# A nanobody against a Flavobacterium outer membrane beta-barrel protein

The target, an outer membrane beta-barrel protein from Flavobacterium: MKKLLSFSFLLIFIFGTAQELSYGPILGANFYDINNNNGSNTMQTDNSNSITFGAYGEYNFTEKIGIKTELLFLKTDFYYLPTKQPFEMNILSIAPNFKYDFGDKYRKGFYMLVGPKLAFATSIKSEGEDVKDSFETIIFGAQLGFGYRVLTFIDLQAKIDYDVTPFFKLNNGNKSKFFAAIISFNVDLAKILSSK

The starting nanobody: EVQLVESGGGLVQPGGSLRLSCAASGRTDSIKVVGWFRQAPGQEREFVALIYWSDGSTDYSDSAKGRFTISRDNAKNTVYLQMNSLKPEDTGVYFCAAILKKYPLFDYWGQGTQVTVSS

The predicted pose of the binder on its target:
């Protein structure tokens, strides 16, 4: 009976330490460019960075293993090389990432992120005109990155974001895909609120 | 729909001239831009020149400026590419392409015409 109660305490302790919720805002910068599979009938960028913002939710199953899901708003500017016609794309991105903490406790030291990304083009405009019908508006990709808790309630993150599917293709097989580096800060509102 | 047919390709010596034609048929009233592209063996398609249907304004690639002239004949729905001072590096298949109203991109293509610049 005493040995069974001790085992039950151990199981409760393990599960209790594994359930930590974190959430808050994200602010960062998106440094993007375009991969093309064909010559000059392509989309291009000149100088490609933008501010990005959103929110995250994070749940660790154990001290080291969890999920961090990010919802980001991004803006990209690009042009069609032959005519130099400009385009502006607004994107809502959702990225559920597997998270591995390298520290001995949850939210200590460095962690890594890897996972799929789903992006929705919420608007695509050229000189004020809606042109979404000429583009792929649902985009799949993948992310890989790392982060570190810089302050008690602030994380610094860097991620690479690779699109697997194109945002632009023509019937002749021309394809354009984004790739990016995202540098961001996250504020842990759950940590702030629980300290009171 | 729009159909594009290229003609006028052939063999020419370096320094020579050649005029390509692109005849447009079908719903030609929907054309916004016509352009020429070329593809050398083992290479990707390369922009050469374009002409806007509305005002006749033109643009050229760096390799085409000063040597090539794009023009059109509205009465025949035909676009021309006059190629002067031809070089062996101009060898390839030349394609005519169109942008239609309500489509911002070159998505209508001809079959191509071979141009060979060789001594």
């Amino acid at each position: 009976m005493k040995k069974l109660l001790s085992f039950s305490f151990l199981l409760i302790f393990i599960f209790g330490t594994a359930q930590e919720l974190s959430y808050g805002p994200i602010l960062g910068a998106n440094f993007y460019d375009i991969n093309n599979n064909n010559g000059s009938n392509t989309m291009q960028t000149d100088n490609s960075n933008s501010i990005t913002f959103g929110a995250y939710g994070e749940y660790n199953f154990t001290e080291k293993i969890g999920i961090k899901t990010e919802l980001l708003f991004l803006k990209t500017d690009f042009y069609y090389l032959p005519t130099k016609q400009p385009f502006e794309m607004n994107i809502l991105s959702i990225a559920p990432n597997f998270k591995y903490d390298f520290g001995d406790k949850y939210r200590k030291g460095f962690y890594m992120l890897v996972g799929p990304k789903l992006a929705f083009a919420t608007s695509i405009k050229s000189e004020g005109e809606d042109v979404k019908d000429s583009f792929e508006t649902i985009i799949f990709g993948a992310q890989l990155g790392f982060g570190y808790r810089v302050l008690t309630f602030i994380d610094l993150q860097a991620k690479i974001d690779y699109d697997v599917t194109p945002f632009f293709k023509l019937n002749n097989g021309n394809k354009s895909k984004f790739f990016a580096a995202i540098i961001s800060f996250n504020v842990d509102l759950a940590k702030i609120l629980s300290s009171k | 729909e729009v159909q594009l047919v290229e003609s006028g390709g052939g063999l020419v010596q370096p320094g020579g001239s050649l005029r390509l034609s692109c005849a447009a048929s079908g719903r030609t009233d929907s054309i916004k831009v016509v352009g020429w592209f070329r593809q050398a063996p083992g290479q990707e398609r390369e922009f050469v020149a374009l002409i806007y249907w509305s005002d006749g304004s033109t643009d050229y690639s760096d390799s085409a400026k000063g040597r090539f002239t794009i023009s059109r004949d509205n009465a025949k729905n035909t676009v021309y590419l006059q190629m002067n001072s031809l070089k062996p590096e101009d060898t390839g298949v030349y394609f005519c392409a169109a942008i239609l109203k309500k489509y911002p991109l070159f998505d209508y293509w001809g079959q191509g015409t071979q141009v060979t610049v060789s001594s």

Residues are numbered sequentially along each chain, not by an antibody scheme. Every structure and binding outcome here was computed, and nothing was measured.

The site combined hydrophobic target residues, including M43, Y80, F87, F168 and L170, with a polar stretch from N38 to N41. In the starting model, the nanobody's CDR3 lay over the hydrophobic part: L105 met target M43, Y80, F168 and L170, while F106 rested against Y80 and P82. Binder L50 in CDR2 touched target T83, and the framework met the polar stretch. Each variant was built from, and compared with, the best design so far, called the reference.

## CDR3 and the surface around target Y80

The variant L50->V + I99->Q + F106->V was a far poorer predicted binder than the starting design. It could not be placed reliably on the target. Binder L50 had leaned on target T83, I99 had grazed Y80 and T83, and F106 had covered Y80 and P82 while its backbone hydrogen-bonded to Y80. Trading that ring for a short valine probably removed useful surface, although the three mutations could not be judged separately.

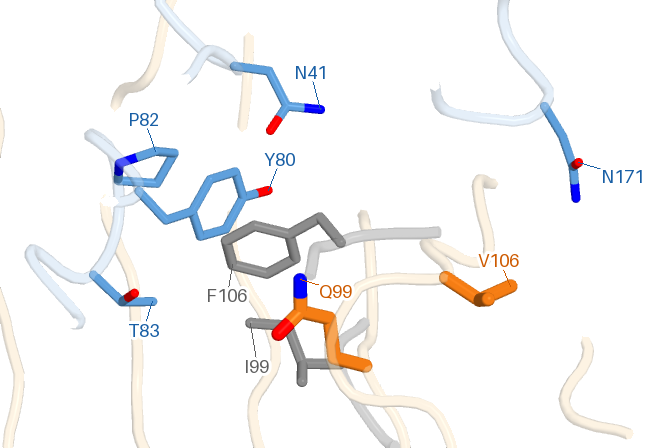
F106->V and I99->Q near target Y80, P82 and T83, with the variant laid onto the earlier pose; old side chains are gray, new ones orange and target residues blue. Throughout, dashed lines are the polar contacts of just the one model drawn; some don't hold up in repeat predictions, and the text doesn't count them.

L105->F came out ahead in the prediction. The binder's phenylalanine kept the leucine's contacts with target M43, Y80, F168 and L170 and also reached F87, S134 and F135. A broad ring plausibly filled this aromatic-lined hollow better than a branched aliphatic chain. Nearby, binder Y103 gained contact with target S134 and L170, and the F106 backbone gained a hydrogen bond to N41. This variant became the reference.

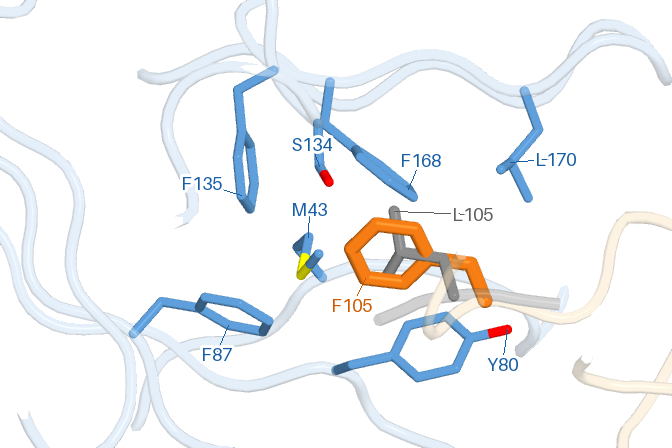
L105->F among target M43, Y80, F87, S134, F135, F168 and L170.

## CDR2 and the flanks of CDR3

Y52->H underperformed in silico and was dropped. Binder Y52, in CDR2, had only brushed target T83, and the smaller histidine made no consistent contact. So faint an interaction did not readily explain the decline.

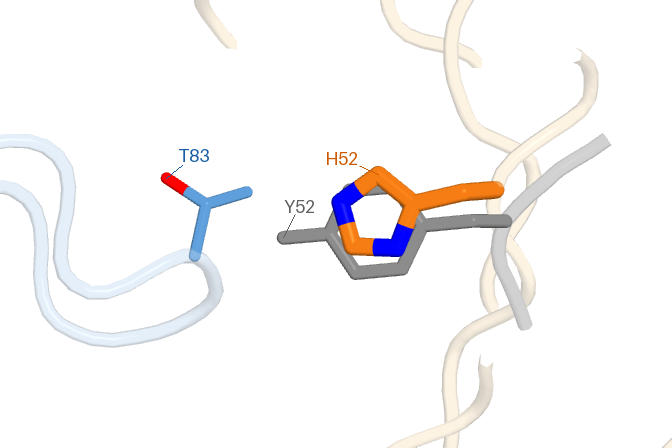
Y52->H beside target T83.

Y103->S + D107->I was predicted to weaken binding sharply, and no dependable complex emerged. Binder Y103 had lain against target S134 and L170. D107 had touched L170 and hydrogen-bonded to N171, including its backbone. Serine offered little of the tyrosine's surface, and an isoleucine side chain cannot form hydrogen bonds, so either mutation might have been responsible.

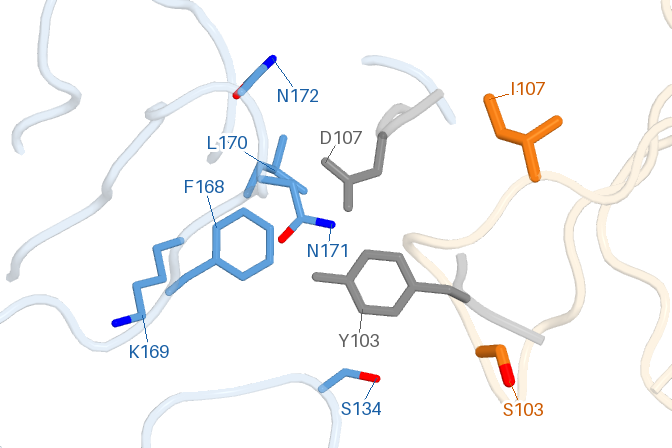
Y103->S and D107->I near target S134, L170 and N171.

D107->Q left predicted binding essentially unchanged, and the reference stayed as it was. The binder's glutamine only skimmed target L170 and N171, without the aspartate's hydrogen bonds. Those bonds therefore seemed dispensable. The previous failure more likely arose from losing the tyrosine, from placing a hydrophobic side chain at this polar edge, or from both.

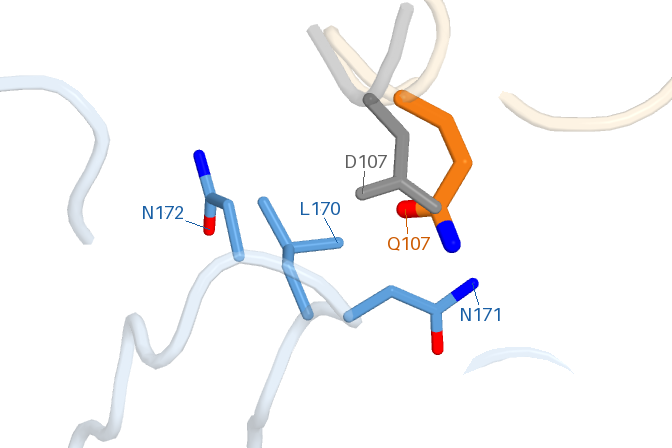
D107->Q next to target L170, N171 and N172.

## The contacts with target Y80, P82 and F87

Y52->R + F106->L fell far behind in the prediction. The model found no convincing arrangement of the two proteins. Binder Y52 had been marginal to the interface, whereas F106 had sat against target Y80 and P82, with backbone hydrogen bonds to N41 and Y80. That made position 106 the likelier cause, though the pair alone could not establish it.

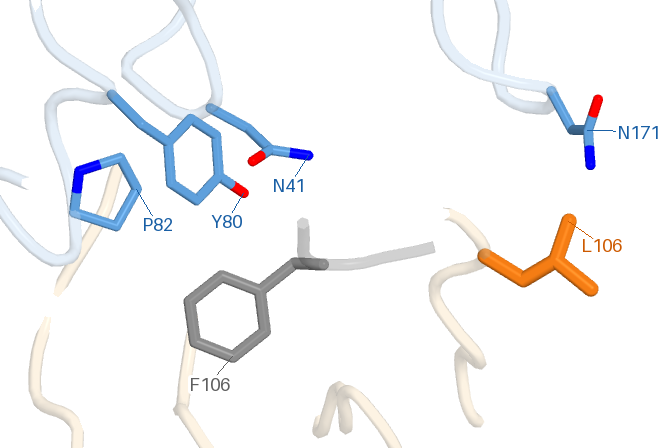
F106->L near target N41, Y80 and P82, with the variant laid onto the earlier pose.

F106->L by itself was also computed to be strongly unfavorable. Again the binder had no reliable position, so this mutation was enough to account for the preceding result. Leucine is hydrophobic and has the same backbone donor and acceptor as phenylalanine. What it lacks is a flat ring, which probably fitted against target Y80 and P82 and helped hold the backbone in place for hydrogen bonding.

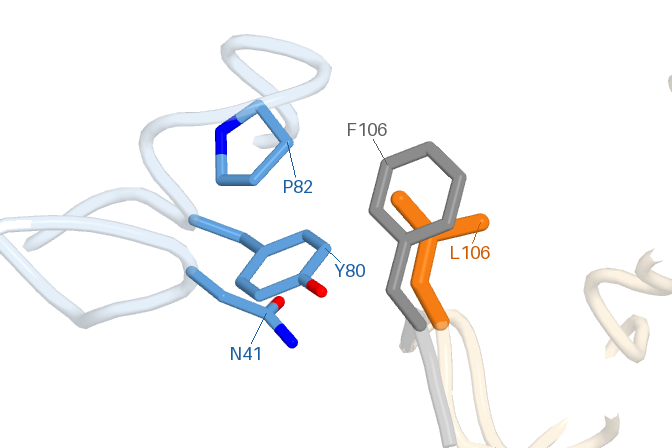
F106->L beside target N41, Y80 and P82.

Y103->A + F106->L underperformed by a wide margin in silico, with no trustworthy bound structure. Alanine removed the binder ring that had met target S134 and L170. Because F106->L was already so damaging alone, the variant revealed little about position 103.

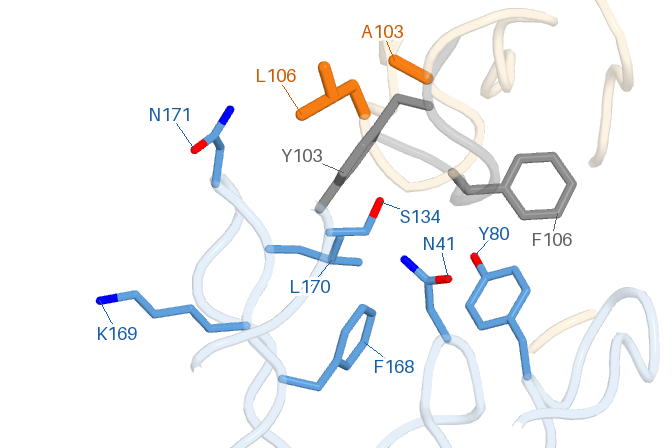
F106->L and Y103->A near target Y80, S134 and L170, with the variant laid onto the earlier pose.

F105->D made a much poorer predicted binder, one that no longer settled at a definite site. Binder F105 had been surrounded by largely nonpolar target residues, including M43, Y80, F87, F135, F168 and L170. Aspartate would cover less of them and would have to shed water without an obvious partner for its charge. Together with the leucine comparison, this suggested that the hollow preferred a large, nonpolar occupant.

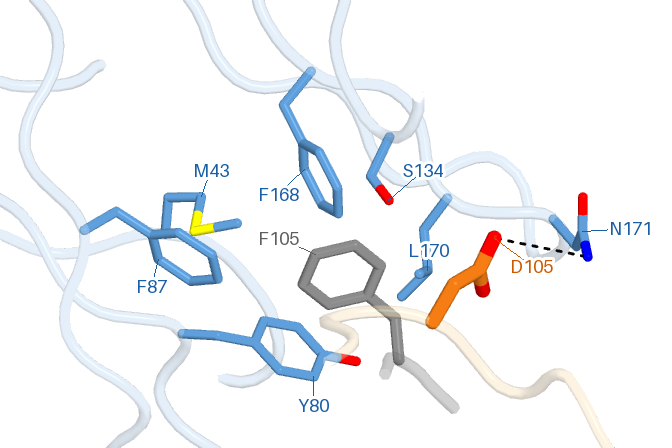
F105->D among target M43, Y80, F87, F168 and L170.

## CDR2, CDR3 and the target stretch from Y80 to Q85

L50->M came out behind in the prediction and was not kept. Methionine still touched target T83, as the binder's leucine had, but contacts disappeared elsewhere: binder F37 with target N41, Y103 with S134, and the salt bridge from D59 to K84. The longer, more flexible side chain may have nudged the nanobody out of position.

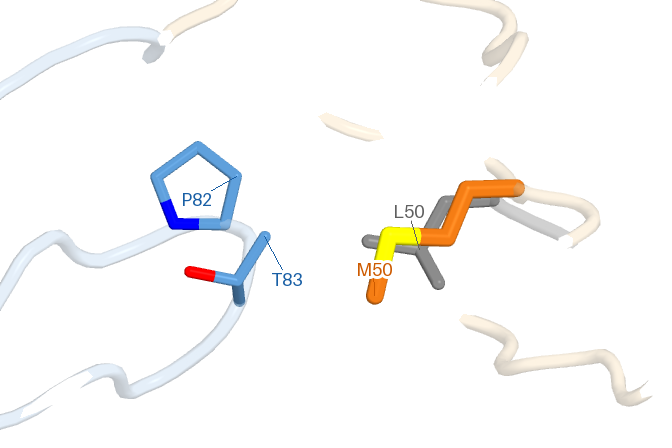
L50->M next to target P82 and T83.

D59->G + P104->N outperformed the reference in silico. Binder P104 had made only glancing contact with target Y80, Q85 and S134, whereas asparagine lay against Q85 and hydrogen-bonded to it, a natural pairing of two amides. Glycine at 59 in CDR2 gave up the salt bridge to target K84, and binder Y103 lost S134 and L170. The new hydrogen bond may have offset these losses, but neither mutation was tested alone. Both passed into the new reference.

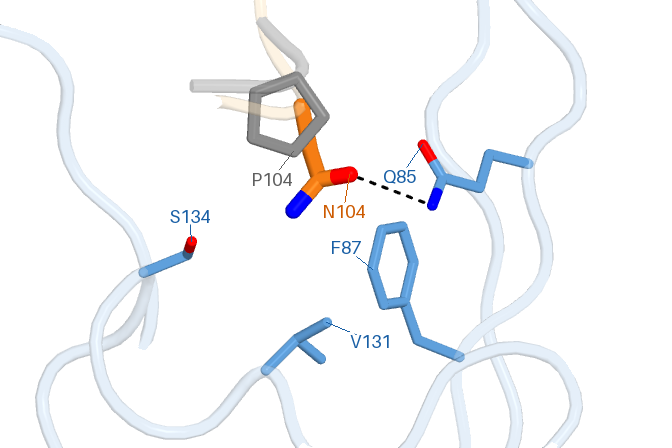
P104->N near target Q85, F87, V131 and S134.

F106->S was predicted to weaken binding severely, leaving the complex poorly defined. Serine could in principle keep the binder's backbone hydrogen bonds to target N41 and Y80, but it could not replace the ring against Y80 and P82. A small polar residue thus fared as badly here as leucine had.

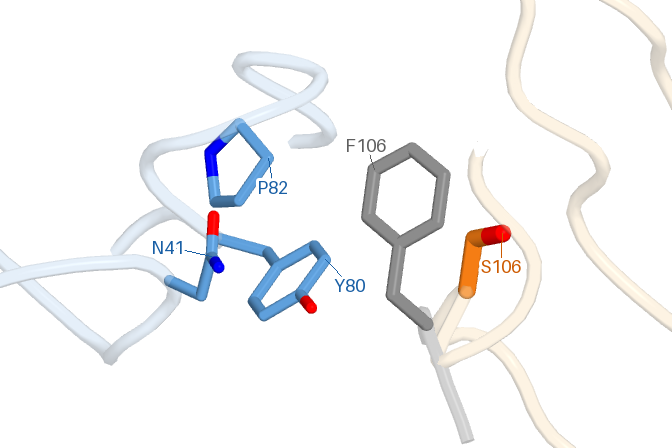
F106->S beside target N41, Y80 and P82.

Y52->R + I99->G + N104->P was computed to be favorable. The local contacts did not explain why: binder R52 and G99 had no lasting contact with the target, and the restored proline surrendered the hydrogen bond to Q85 and merely grazed Y80. The nanobody as a whole, however, shifted. Its framework F37 moved from target N41 to P82 and T83, E44 left N38 and G39, and K101 in CDR3 gained a hydrogen bond to the backbone of target K169.

Removing bulk at 99 or stiffening the loop at 104 might have allowed this new seating, but no single mutation could be credited. All three were carried into the reference.

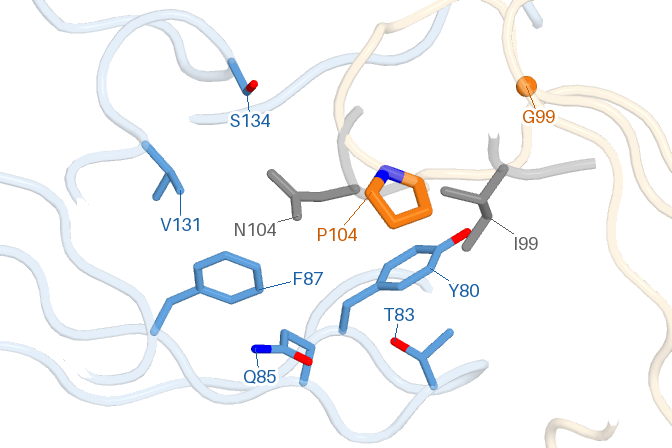
N104->P and I99->G near target Y80, T83, Q85 and F87.

## CDR3 against target Q85, F87 and V131

Y103->H + F105->L came out far behind in the prediction, with no credible docked structure. In the shifted reference, binder Y103 hydrogen-bonded to target Q85 and lay against Q85, F87 and V131, while F105 met M43, Y80, F87, F135 and F168. Both replacements were smaller, and probably left this surface underfilled. Leucine at 105 had supported a modelled complex in the starting design, so the histidine or the altered seating may also have mattered.

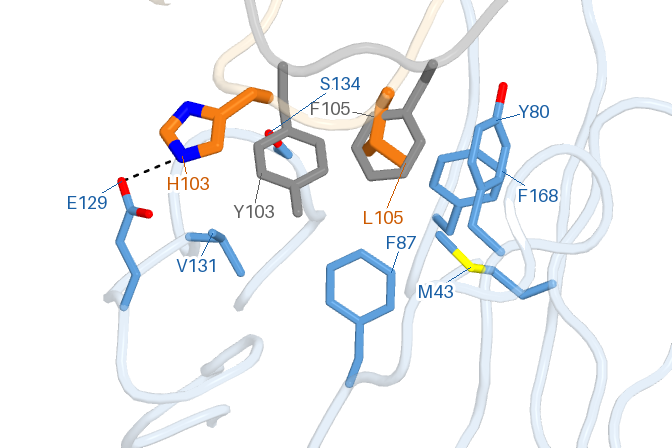
F105->L and Y103->H near target M43, Y80, F87, V131 and F168.

Y103->N + F105->L + Y108->I was a far weaker predicted binder, and its placement was uncertain. Asparagine could still form hydrogen bonds but lacked the tyrosine's reach and ring surface toward target F87 and V131. Binder Y108 had only flanked target N171 and N172. The changes at 103 and 105 were therefore the likelier causes, though they were not isolated.

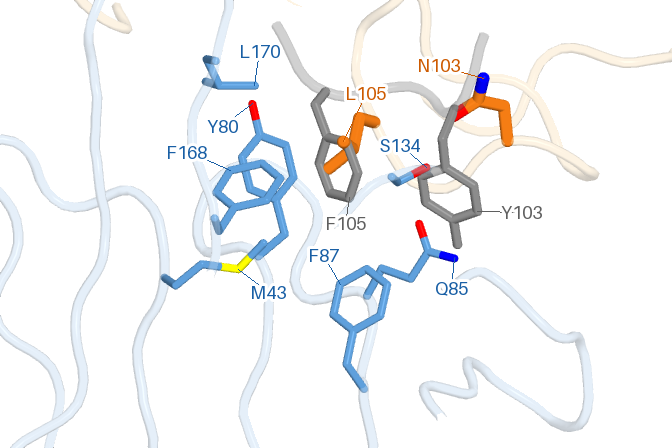
F105->L and Y103->N near target M43, Y80, Q85, F87 and F168.

Y103->L + F105->H + F106->A underperformed heavily in silico and yielded no well-defined complex. Binder L103 could not hydrogen-bond to target Q85 through its side chain, H105 brought a smaller, polar ring to the hydrophobic hollow, and A106 offered little to target Y80. Any of these could have disrupted the interface.

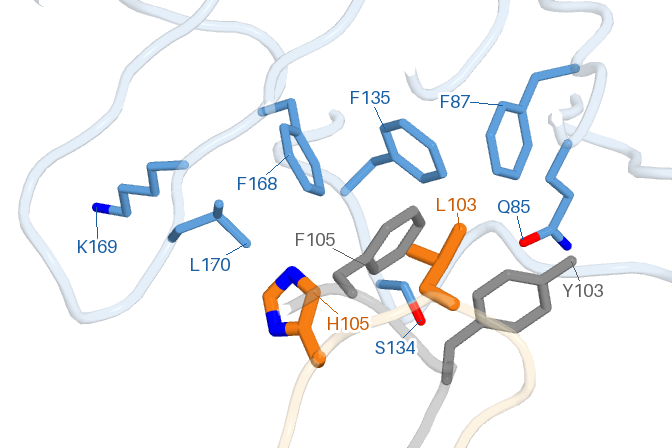
Y103->L and F105->H near target Q85, F87, F135 and F168.

## What the target wants from a binder

The best design differed from the start by Y52->R + D59->G + I99->G + L105->F and was a far better predicted binder, with a confidently modelled interface.

Its sequence: EVQLVESGGGLVQPGGSLRLSCAASGRTDSIKVVGWFRQAPGQEREFVALIRWSDGSTGYSDSAKGRFTISRDNAKNTVYLQMNSLKPEDTGVYFCAAGLKKYPFFDYWGQGTQVTVSS

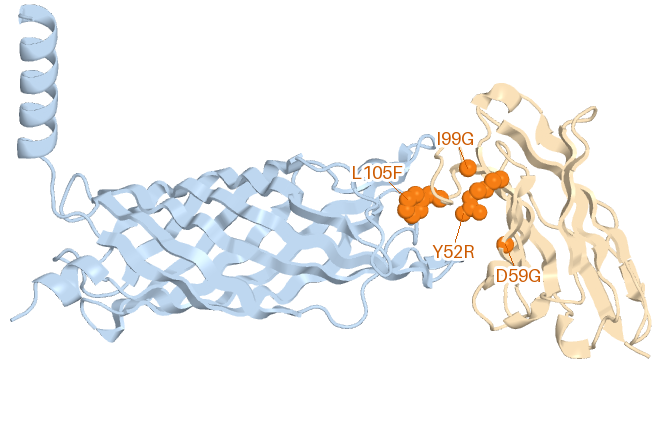
The whole final complex, with the target pale blue, the binder pale orange and the side chains that differ from the start as orange spheres.

The predictions favored an aromatic CDR3. The clearest evidence was for phenylalanine at binder position 105, in the hollow formed by target M43, Y80, F87, F135 and F168, and phenylalanine at 106, against Y80 and hydrogen-bonded to it through the backbone. Tyrosine at 103 also appeared valuable, combining a ring against target F87 and V131 with a hydrogen bond to Q85, although it was never mutated alone.

Around this core, the final model placed binder F37, F47 and W109 against the target's P82 and T83 segment and paired E44 with K84 in a salt bridge. Binder K101 hydrogen-bonded to the target backbone at S134 and K169, and D107 to N171 and N172. Position 107 had tolerated glutamine in an earlier reference, and glycine at 59 and 99 and arginine at 52 were supported only in combination with other mutations.

The predictions argued against methionine at 50 and histidine at 52 in the references where they were tried. Above all, they argued against placing an acidic side chain at 105 or giving up the ring at 106, even for another hydrophobic residue such as leucine.